# Substitutions in a minibinder against 5-formyltetrahydrofolate cyclo-ligase

The target was 5-formyltetrahydrofolate cyclo-ligase from Weissella kandleri, an enzyme of folate metabolism.

Target sequence: MDKAAIRTRSQQLLKQQTDGQRGQLMSRLVQQVTQLSEWQASQTVALFMAQPFEIPTQLLVQIALQQGKAVTVPKVYSKHAMRLEQINTTTQYERSQFGVLEPVDTKAIAPEKIDFWVVPGLAFSTDLQRVGFGAGYYDRVLSQTDGYKLGITIRSNYYVAASWPIDKFDVAMDAVLVVDDQENEKRG

The starting binder was a miniprotein of 68 residues.

Starting sequence: MFDFYAFIRAFLRNLLQKLAPKNEKFAELLERLNAVETEEELDVIISEYFDLEEEYIYDKFFEEEEEQ

Predicted starting complex, target first:
Amino acid sequence: MDKAAIRTRSQQLLKQQTDGQRGQLMSRLVQQVTQLSEWQASQTVALFMAQPFEIPTQLLVQIALQQGKAVTVPKVYSKHAMRLEQINTTTQYERSQFGVLEPVDTKAIAPEKIDFWVVPGLAFSTDLQRVGFGAGYYDRVLSQTDGYKLGITIRSNYYVAASWPIDKFDVAMDAVLVVDDQENEKRG
Amino acid sequence: MFDFYAFIRAFLRNLLQKLAPKNEKFAELLERLNAVETEEELDVIISEYFDLEEEYIYDKFFEEEEEQ
């Protein structure tokens, strides 16, 4: 299955979720991320303003701000340039041409200063590979950082091994969190 | 953390208490939050809060642009 077919399948699955299912994903994402020692030790984090077809990150953004972390989210400046912009509780937003909420009047933080990344994608694998949206924005910024790279996904977008070609510019994750996994005995 | 959902309820209550005087939709959501009995009900309220927040942020952004 090539990357284009994976992208189409993944977006269809996420669009079918109810408000209750999306709320559950928000809750489970926060619960699982905030328990990671890498998150607890982090001071500057990269999150994102999730679109409807992504795992919803809005609750995690609010929790990270309350924890006193420096929180950054993407802003696209051109076809090939994305920066991570620091936000706070008073930040104003506008919608980009692609419907993404982007912060206004904010300052970019260099990728090498970000110590924890929550990375979106349309597919992930047990060997830590990622299929993005095709523009390479994350691959470019992630090549500039030594920060911890946590991919987040749902079970149906998680593959046992990458079945897609791996390009030389693709950046692997440090870990992948499957947000909707049921593990009753694992966390307490 | 003994009860993650109790933490989320308290977190949302704090946010909604600040917003409820400013908007009737947030006030209604606070009343529903105070009456919540299950995790499933709370998950729905969480999703609705962020839908309202997004709408509220967008309206505030346009109001500030028009004043400048």

The site included two helical stretches of the target, Asp19 to Gln31 and Gln58 to Gln66, where polar side chains surrounded the nonpolar Met26, Val30, Leu59 and Ile63. Beside them lay strands and loops carrying Gln92, Arg95, Leu101 and Val104. The binder met this surface with its first and third helices.

All structures and effects on binding were computed, and none was tested by experiment. A script chose the substitutions, and each candidate was built on and compared with the incumbent, the best design up to that point.

1. The first candidate was p.Phe4Asn/p.Phe11Pro/p.Asp43Glu/p.Glu54Tyr. In the binder's first helix, Phe4 lay against target Ser27, Val30 and Gln31, and Phe11 against target Leu59, Gln62, Ile63 and Gln66. In its third helix, Asp43 touched target Gly23 and Gln24 and hydrogen-bonded to Ser27, while Glu54 formed a salt bridge with target Arg95 and touched Leu101. The combination was predicted to be strongly deleterious, and the complex could not be modeled reliably. Proline tends to break helices, asparagine offers little nonpolar surface, and tyrosine lacks the charge for a salt bridge, so several changes could have contributed.

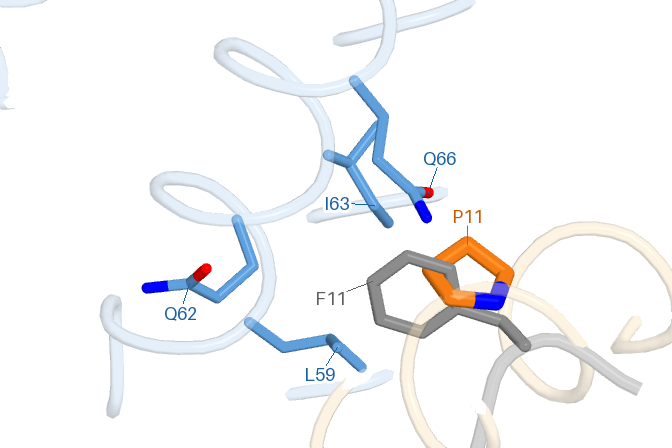
The p.Phe11Pro substitution near target Leu59, Gln62, Ile63 and Gln66, with the old side chain gray, the new one orange and target residues blue. The close-ups each come from a single predicted structure, whose polar contacts are dashed; the text goes by what most predictions agree on, which may be fewer bonds.

2. The substitution p.Glu65Asn removed a charge near the end of the binder's third helix, where Glu65 had no persistent contact with the target. Its predicted effect was neutral. Asparagine found no lasting partner either, as might be expected outside the interface, and the starting design remained the incumbent.

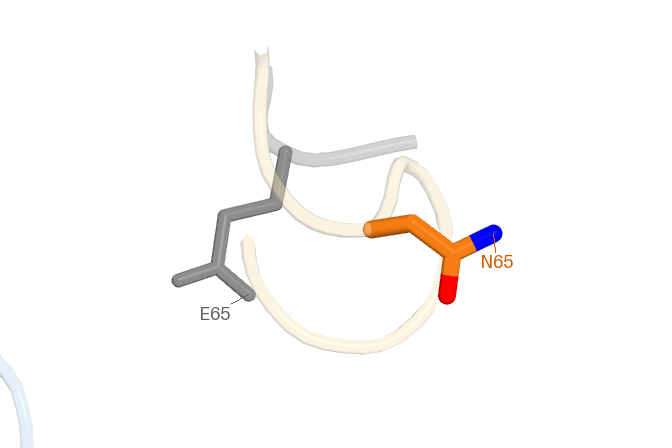
The p.Glu65Asn substitution, with no target residue near enough to be drawn.

3. Next, p.Phe50Gln altered a third-helix residue whose ring rested among target Met26, Gln58, Leu59 and Gln62. This single change was predicted to be strongly deleterious and left no dependable binding pose. The ring bridged both target helices, and a flexible, polar glutamine probably could not cover the nonpolar surface of Met26 and Leu59 in the same way.

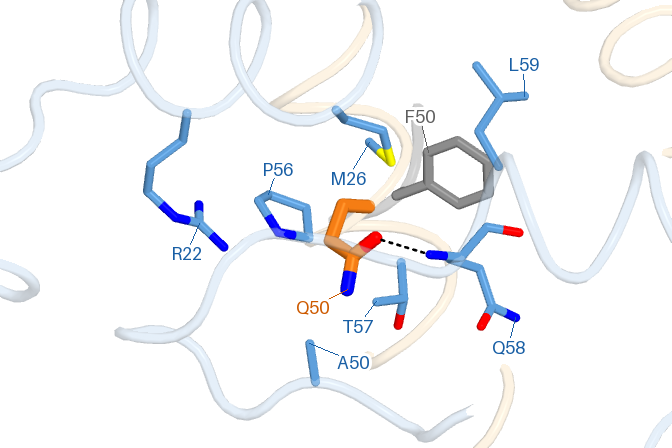
The p.Phe50Gln substitution among target Arg22, Met26, Ala50, Pro56, Thr57, Gln58 and Leu59.

4. In p.Met1Ser/p.Glu39Asp/p.Glu48Gln/p.Glu64Tyr, the binder's Met1, Glu39 and Glu48 had no lasting target contacts, and its Glu64 only grazed target Gln92. The set was predicted to be beneficial and became the incumbent, so all four substitutions were carried forward. The new Gln48 hydrogen-bonded to target Asp19, whereas Ser1 and Asp39 found no steady partners and Tyr64 still only brushed Gln92. Replacing a carboxylate with an amide near an aspartate can both relieve repulsion and supply a hydrogen-bond donor. That was a plausible source of the gain, although no substitution in the set was tested alone.

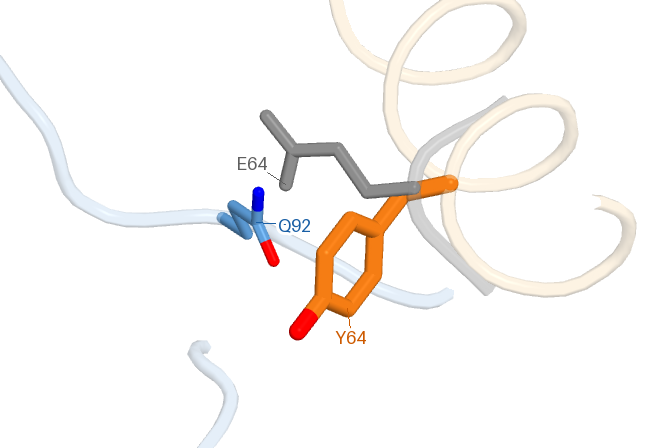
The p.Glu64Tyr substitution beside target Gln92.

5. The candidate p.Ile46Asp/p.Phe50Leu/p.Asp51Glu/p.Glu53Asp reworked the middle of the binder's third helix. Ile46 and Phe50 both leaned on target Met26, with Phe50 also reaching Gln58, Leu59 and Gln62. Binder Asp51 sat near the like charge of target Asp19, and binder Glu53 skimmed target Gln62. The prediction was strongly deleterious, with no trustworthy pose. Putting a charge against methionine while shrinking the neighboring side chain may have dismantled the hydrophobic patch, though the individual effects could not be separated.

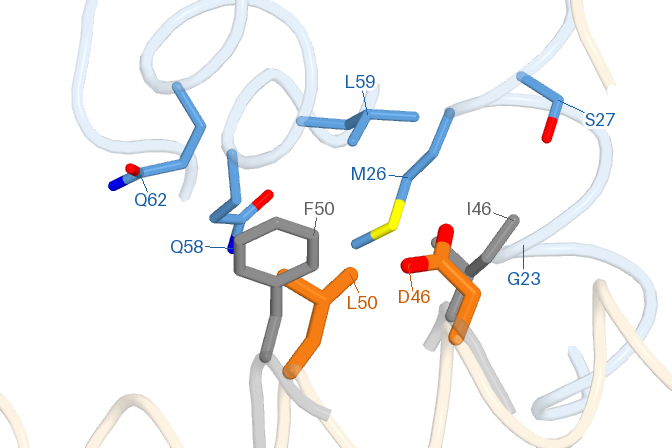
The p.Phe50Leu and p.Ile46Asp substitutions, laid onto the earlier design's pose, with target Gly23, Met26, Ser27, Gln58, Leu59 and Gln62.

6. With p.Tyr5Phe/p.Val44Glu/p.Ser47Gly/p.Phe61Ile, the changes spanned both contacting helices. Binder Tyr5 had touched target Ser27, Ser47 had touched target Asp19, and Phe61 had touched target Val104, while Val44 grazed target Asp19 and Gly20. Together they were predicted to be strongly deleterious. Phe5 now met target Arg187, Glu44 had no steady partner, Gly47 only skimmed target Asp19 and Gly23, and Ile61 brushed target Tyr93. Elsewhere, binder Gln48 lost its hydrogen bond, Ile46 gained target Gly23, and Phe50 exchanged target Leu59 and Gln62 for Pro52 and Pro56. These changes suggested a shifted binder, perhaps because glycine loosened the helix or because the added glutamate was repelled by Asp19.

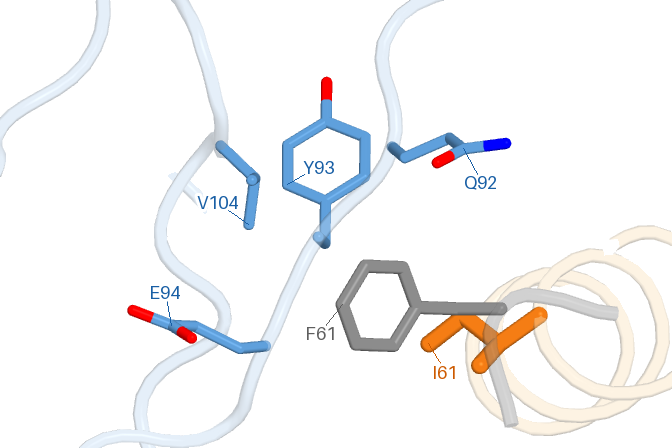
The p.Phe61Ile substitution near target Gln92, Tyr93, Glu94 and Val104.

7. The substitution p.Glu65Asn was then made on the current incumbent, in which binder Glu65 still lacked a regular target partner. It was again predicted to be neutral and was not retained. Asn65 made no steady contact, so the charge at this position appeared unimportant in either background.

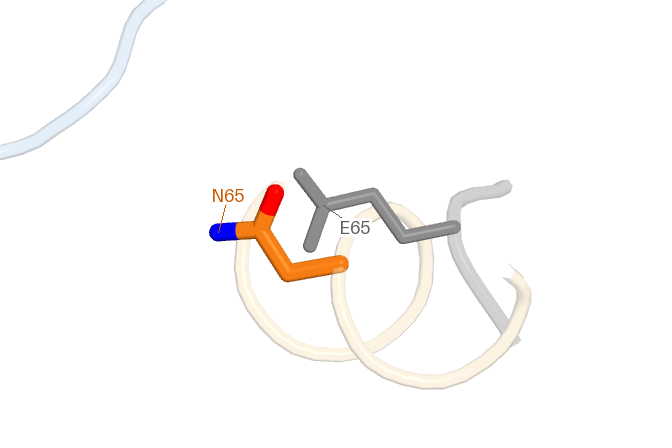
The p.Glu65Asn substitution, with no target residue within drawing range.

8. On its own, p.Phe61Ile replaced the binder ring that rested on target Val104 with a branched aliphatic side chain. The models predicted a neutral effect, and the incumbent stayed. Ile61 settled against target Tyr93 and Glu94 instead, and binder Gln48 added packing against target Asp19. This edge of the site seemed to accept either nonpolar shape, making the substitution an unlikely sole cause of the loss in candidate 6.

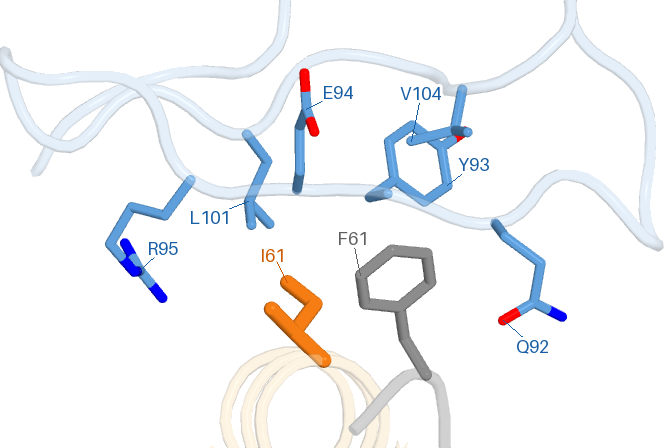
The p.Phe61Ile substitution with target Gln92, Tyr93, Glu94, Arg95, Leu101 and Val104.

9. The candidate p.Phe4Tyr/p.Val44Ala/p.Asp51Ser/p.Glu54Asp changed the binder ring lying on target Ser27, Val30 and Gln31, along with three third-helix residues. Of these, Val44 grazed target Asp19 and Gly20, Asp51 sat near that same aspartate, and Glu54 paired with target Arg95 and touched Leu101. A strongly deleterious effect was predicted, and no reliable pose emerged. The added hydroxyl may have fitted poorly near Val30, and the shorter Asp54 may have fallen short of Arg95. Any benefit from removing the charge at position 51 was hidden.

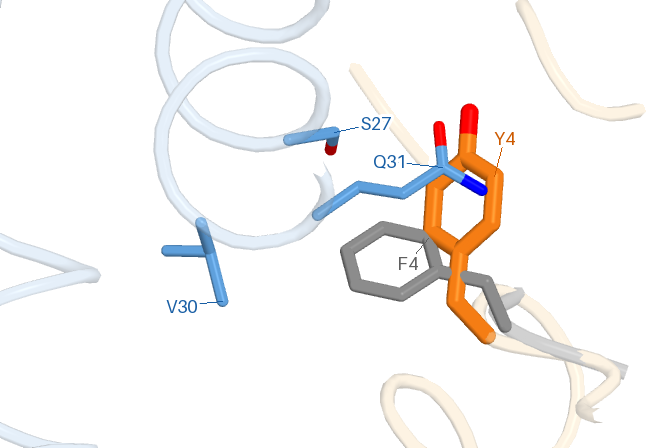
The p.Phe4Tyr substitution, laid onto the earlier design's pose, with target Ser27, Val30 and Gln31.

10. In p.Lys22Leu/p.Asp43Asn/p.Ser47Gly/p.Gln48Glu, binder Lys22 had no steady target contact, while Asp43 engaged target Gly23, Gln24 and Ser27. Binder Ser47 lay against target Asp19, to which Gln48 was hydrogen-bonded. This group was predicted to be strongly deleterious. Leu22 stayed out of the interface and Asn43 kept the old contacts, but Gly47 only skimmed target Asp19 and Gly23, and Glu48 lost the hydrogen bond. Binder Phe50 left target Leu59 and Gln62, and Glu54 left target Leu101. New contacts from binder Tyr5, Ile8 and Ile46 to target Ser27, Val30 and Gly23, respectively, evidently did not compensate. Like candidate 6, this one combined Gly47 with an extra acid near Asp19, so either feature could have displaced the helix.

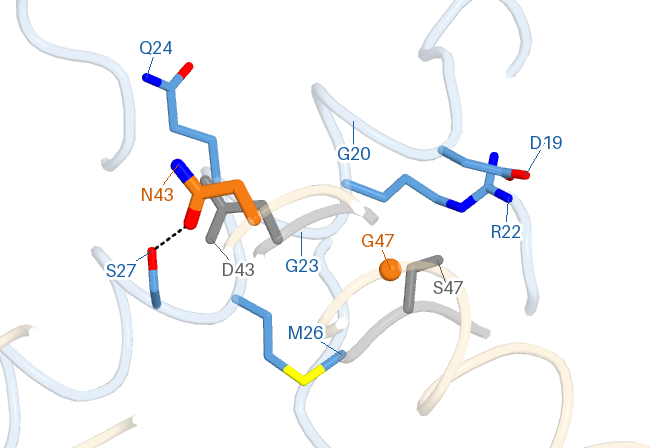
The p.Asp43Asn and p.Ser47Gly substitutions facing target Asp19, Gly20, Arg22, Gly23, Gln24, Met26 and Ser27.

11. The single substitution p.Tyr5Phe removed the hydroxyl from a binder ring that lay against target Ser27. It was predicted to be neutral and was not carried forward. Phe5 only brushed Ser27, and binder Phe61 lost its contact with target Val104. The hydroxyl therefore seemed dispensable, and its removal alone did not account for candidate 6.

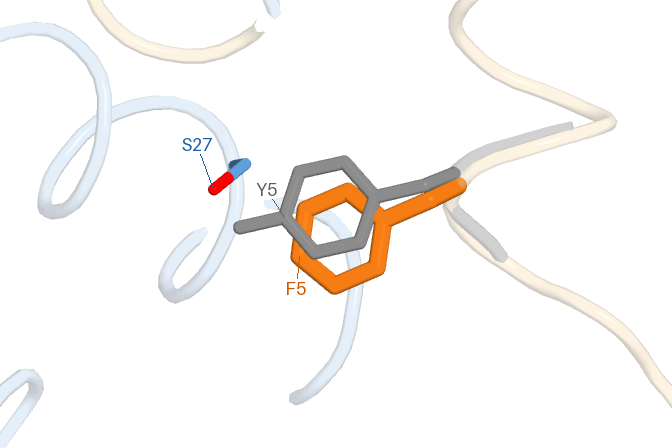
The p.Tyr5Phe substitution beside target Ser27.

12. The substitution p.Asp43Glu lengthened the binder side chain that touched target Gly23 and Gln24 and hydrogen-bonded to Ser27. Neutral was the prediction, leaving the incumbent in place. Glu43 kept the packing but lost the hydrogen bond, while binder Ser47 gained one to target Asp19. The two changes may have offset each other, or the bond to Ser27 may have contributed little.

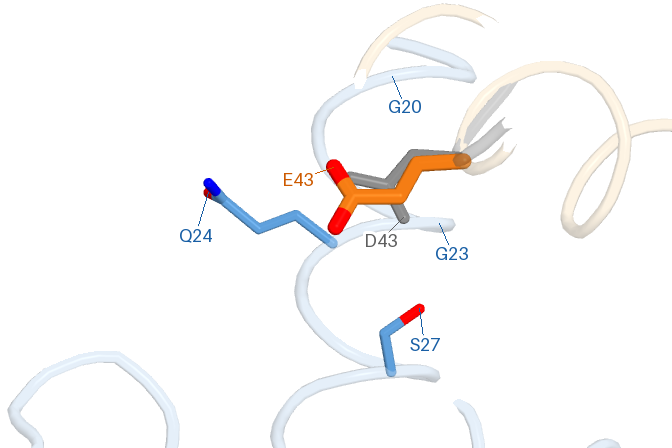
The p.Asp43Glu substitution with target Gly20, Gly23, Gln24 and Ser27.

13. Tested alone, p.Phe4Tyr added a hydroxyl to the binder ring covering target Ser27, Val30 and Gln31. The change was predicted to be deleterious. Tyr4 kept target Gln31, reached Gln35 and hydrogen-bonded to Thr34, but it left Ser27 and Val30. Binder Ile8 and Asp43 picked up target Ser27 and Gly20, respectively, while Phe61 lost target Val104. The hydroxyl probably drew the ring toward a polar partner, and an exposed hydrogen bond was a poor exchange for covering Val30.

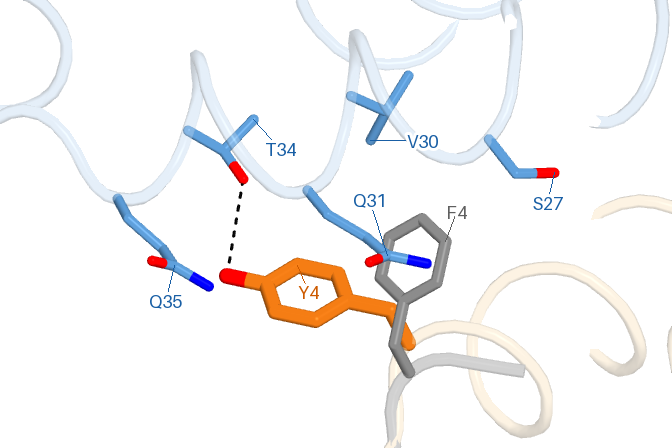
The p.Phe4Tyr substitution with target Ser27, Val30, Gln31, Thr34 and Gln35.

14. The candidate p.Asp43Leu/p.Phe50Lys/p.Asp51Asn/p.Glu54Leu replaced three acids and a ring along the binder's third helix. Asp43 had engaged target Gly23, Gln24 and Ser27, and Phe50 had contacted target Met26, Gln58, Leu59 and Gln62. Asp51 had neighbored target Asp19, and Glu54 had met target Arg95 and Leu101. The result was predicted to be strongly deleterious, with no credible pose. Given candidate 3, a charged lysine in place of Phe50 was a likely contributor, although the leucines also removed the groups that had bonded to Ser27 and Arg95.

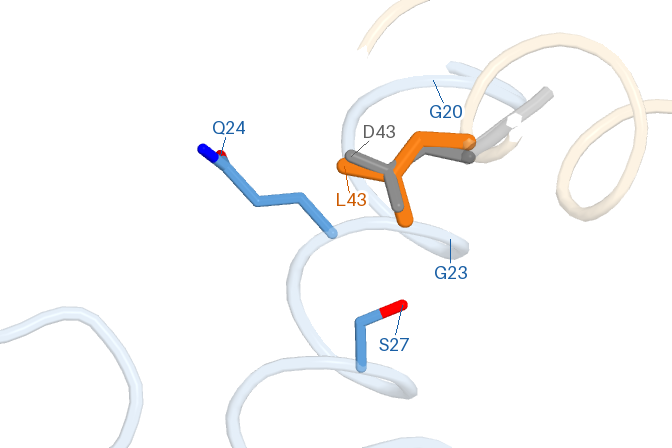
The p.Asp43Leu substitution, laid onto the earlier design's pose, with target Gly20, Gly23, Gln24 and Ser27.

15. The substitution p.Phe11Leu placed a smaller nonpolar side chain where the binder's ring had pressed on target Leu59, Gln62, Ile63 and Gln66. It was predicted to be beneficial, and the candidate became the incumbent. Leu11 touched the same residues only lightly, while binder Leu15, one turn along, now rested on target Gln62. The contacts did not fully explain the gain. Leucine may have let the helix seat more comfortably, and unlike the proline of candidate 1 it favors a helical backbone.

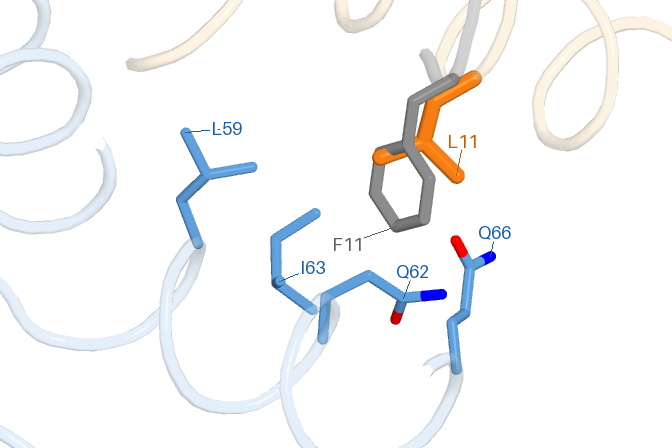
The p.Phe11Leu substitution facing target Leu59, Gln62, Ile63 and Gln66.

Candidate 15 was the best design overall, carrying p.Met1Ser/p.Phe11Leu/p.Glu39Asp/p.Glu48Gln/p.Glu64Tyr. Its interface was modeled with confidence, and the five substitutions together were predicted to be strongly beneficial relative to the start.

Final sequence: SFDFYAFIRALLRNLLQKLAPKNEKFAELLERLNAVETDEELDVIISQYFDLEEEYIYDKFFEYEEEQ

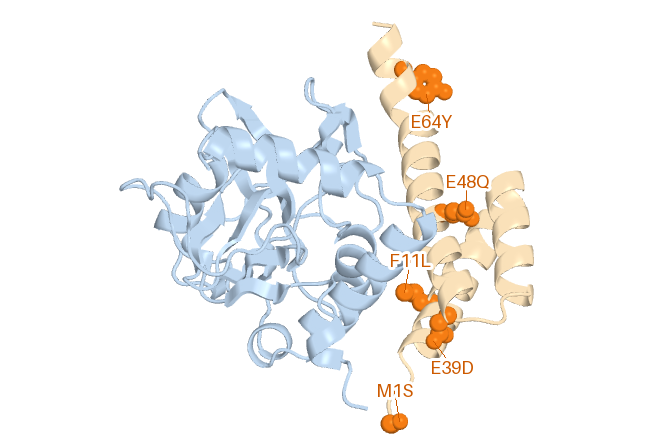
The final complex, with the target pale blue, the binder pale orange and the side chains that differ from the start as orange spheres.

For this target, the predictions favored nonpolar coverage of both helices. Phenylalanine was preferred at binder position 50, over target Met26 and Leu59, and at position 4, over target Val30, the clearest evidence coming from single substitutions. In the final model, binder Ile46, Phe7 and Ile8 added cover for target Met26, Ile63 and Leu59, respectively. Leucine was favored over phenylalanine at position 11, with Leu15 resting on target Gln62.

Around that core, the predictions favored Ser47 and the neutral donor Gln48 beside target Asp19, and Glu54 opposite target Arg95, although none of these was tested in isolation. Binder Ile57, Tyr58 and Phe61 covered the strand from target Tyr93 to Arg95. There was latitude at positions 5 (tyrosine or phenylalanine), 43 (aspartate or glutamate), 61 (phenylalanine or isoleucine) and 65 (glutamate or asparagine). The models argued against a polar side chain at position 50 and a hydroxyl on the ring at position 4. Less directly, they disfavored proline or glycine within the contacting helices, a charge against target Met26, and additional acids near target Asp19.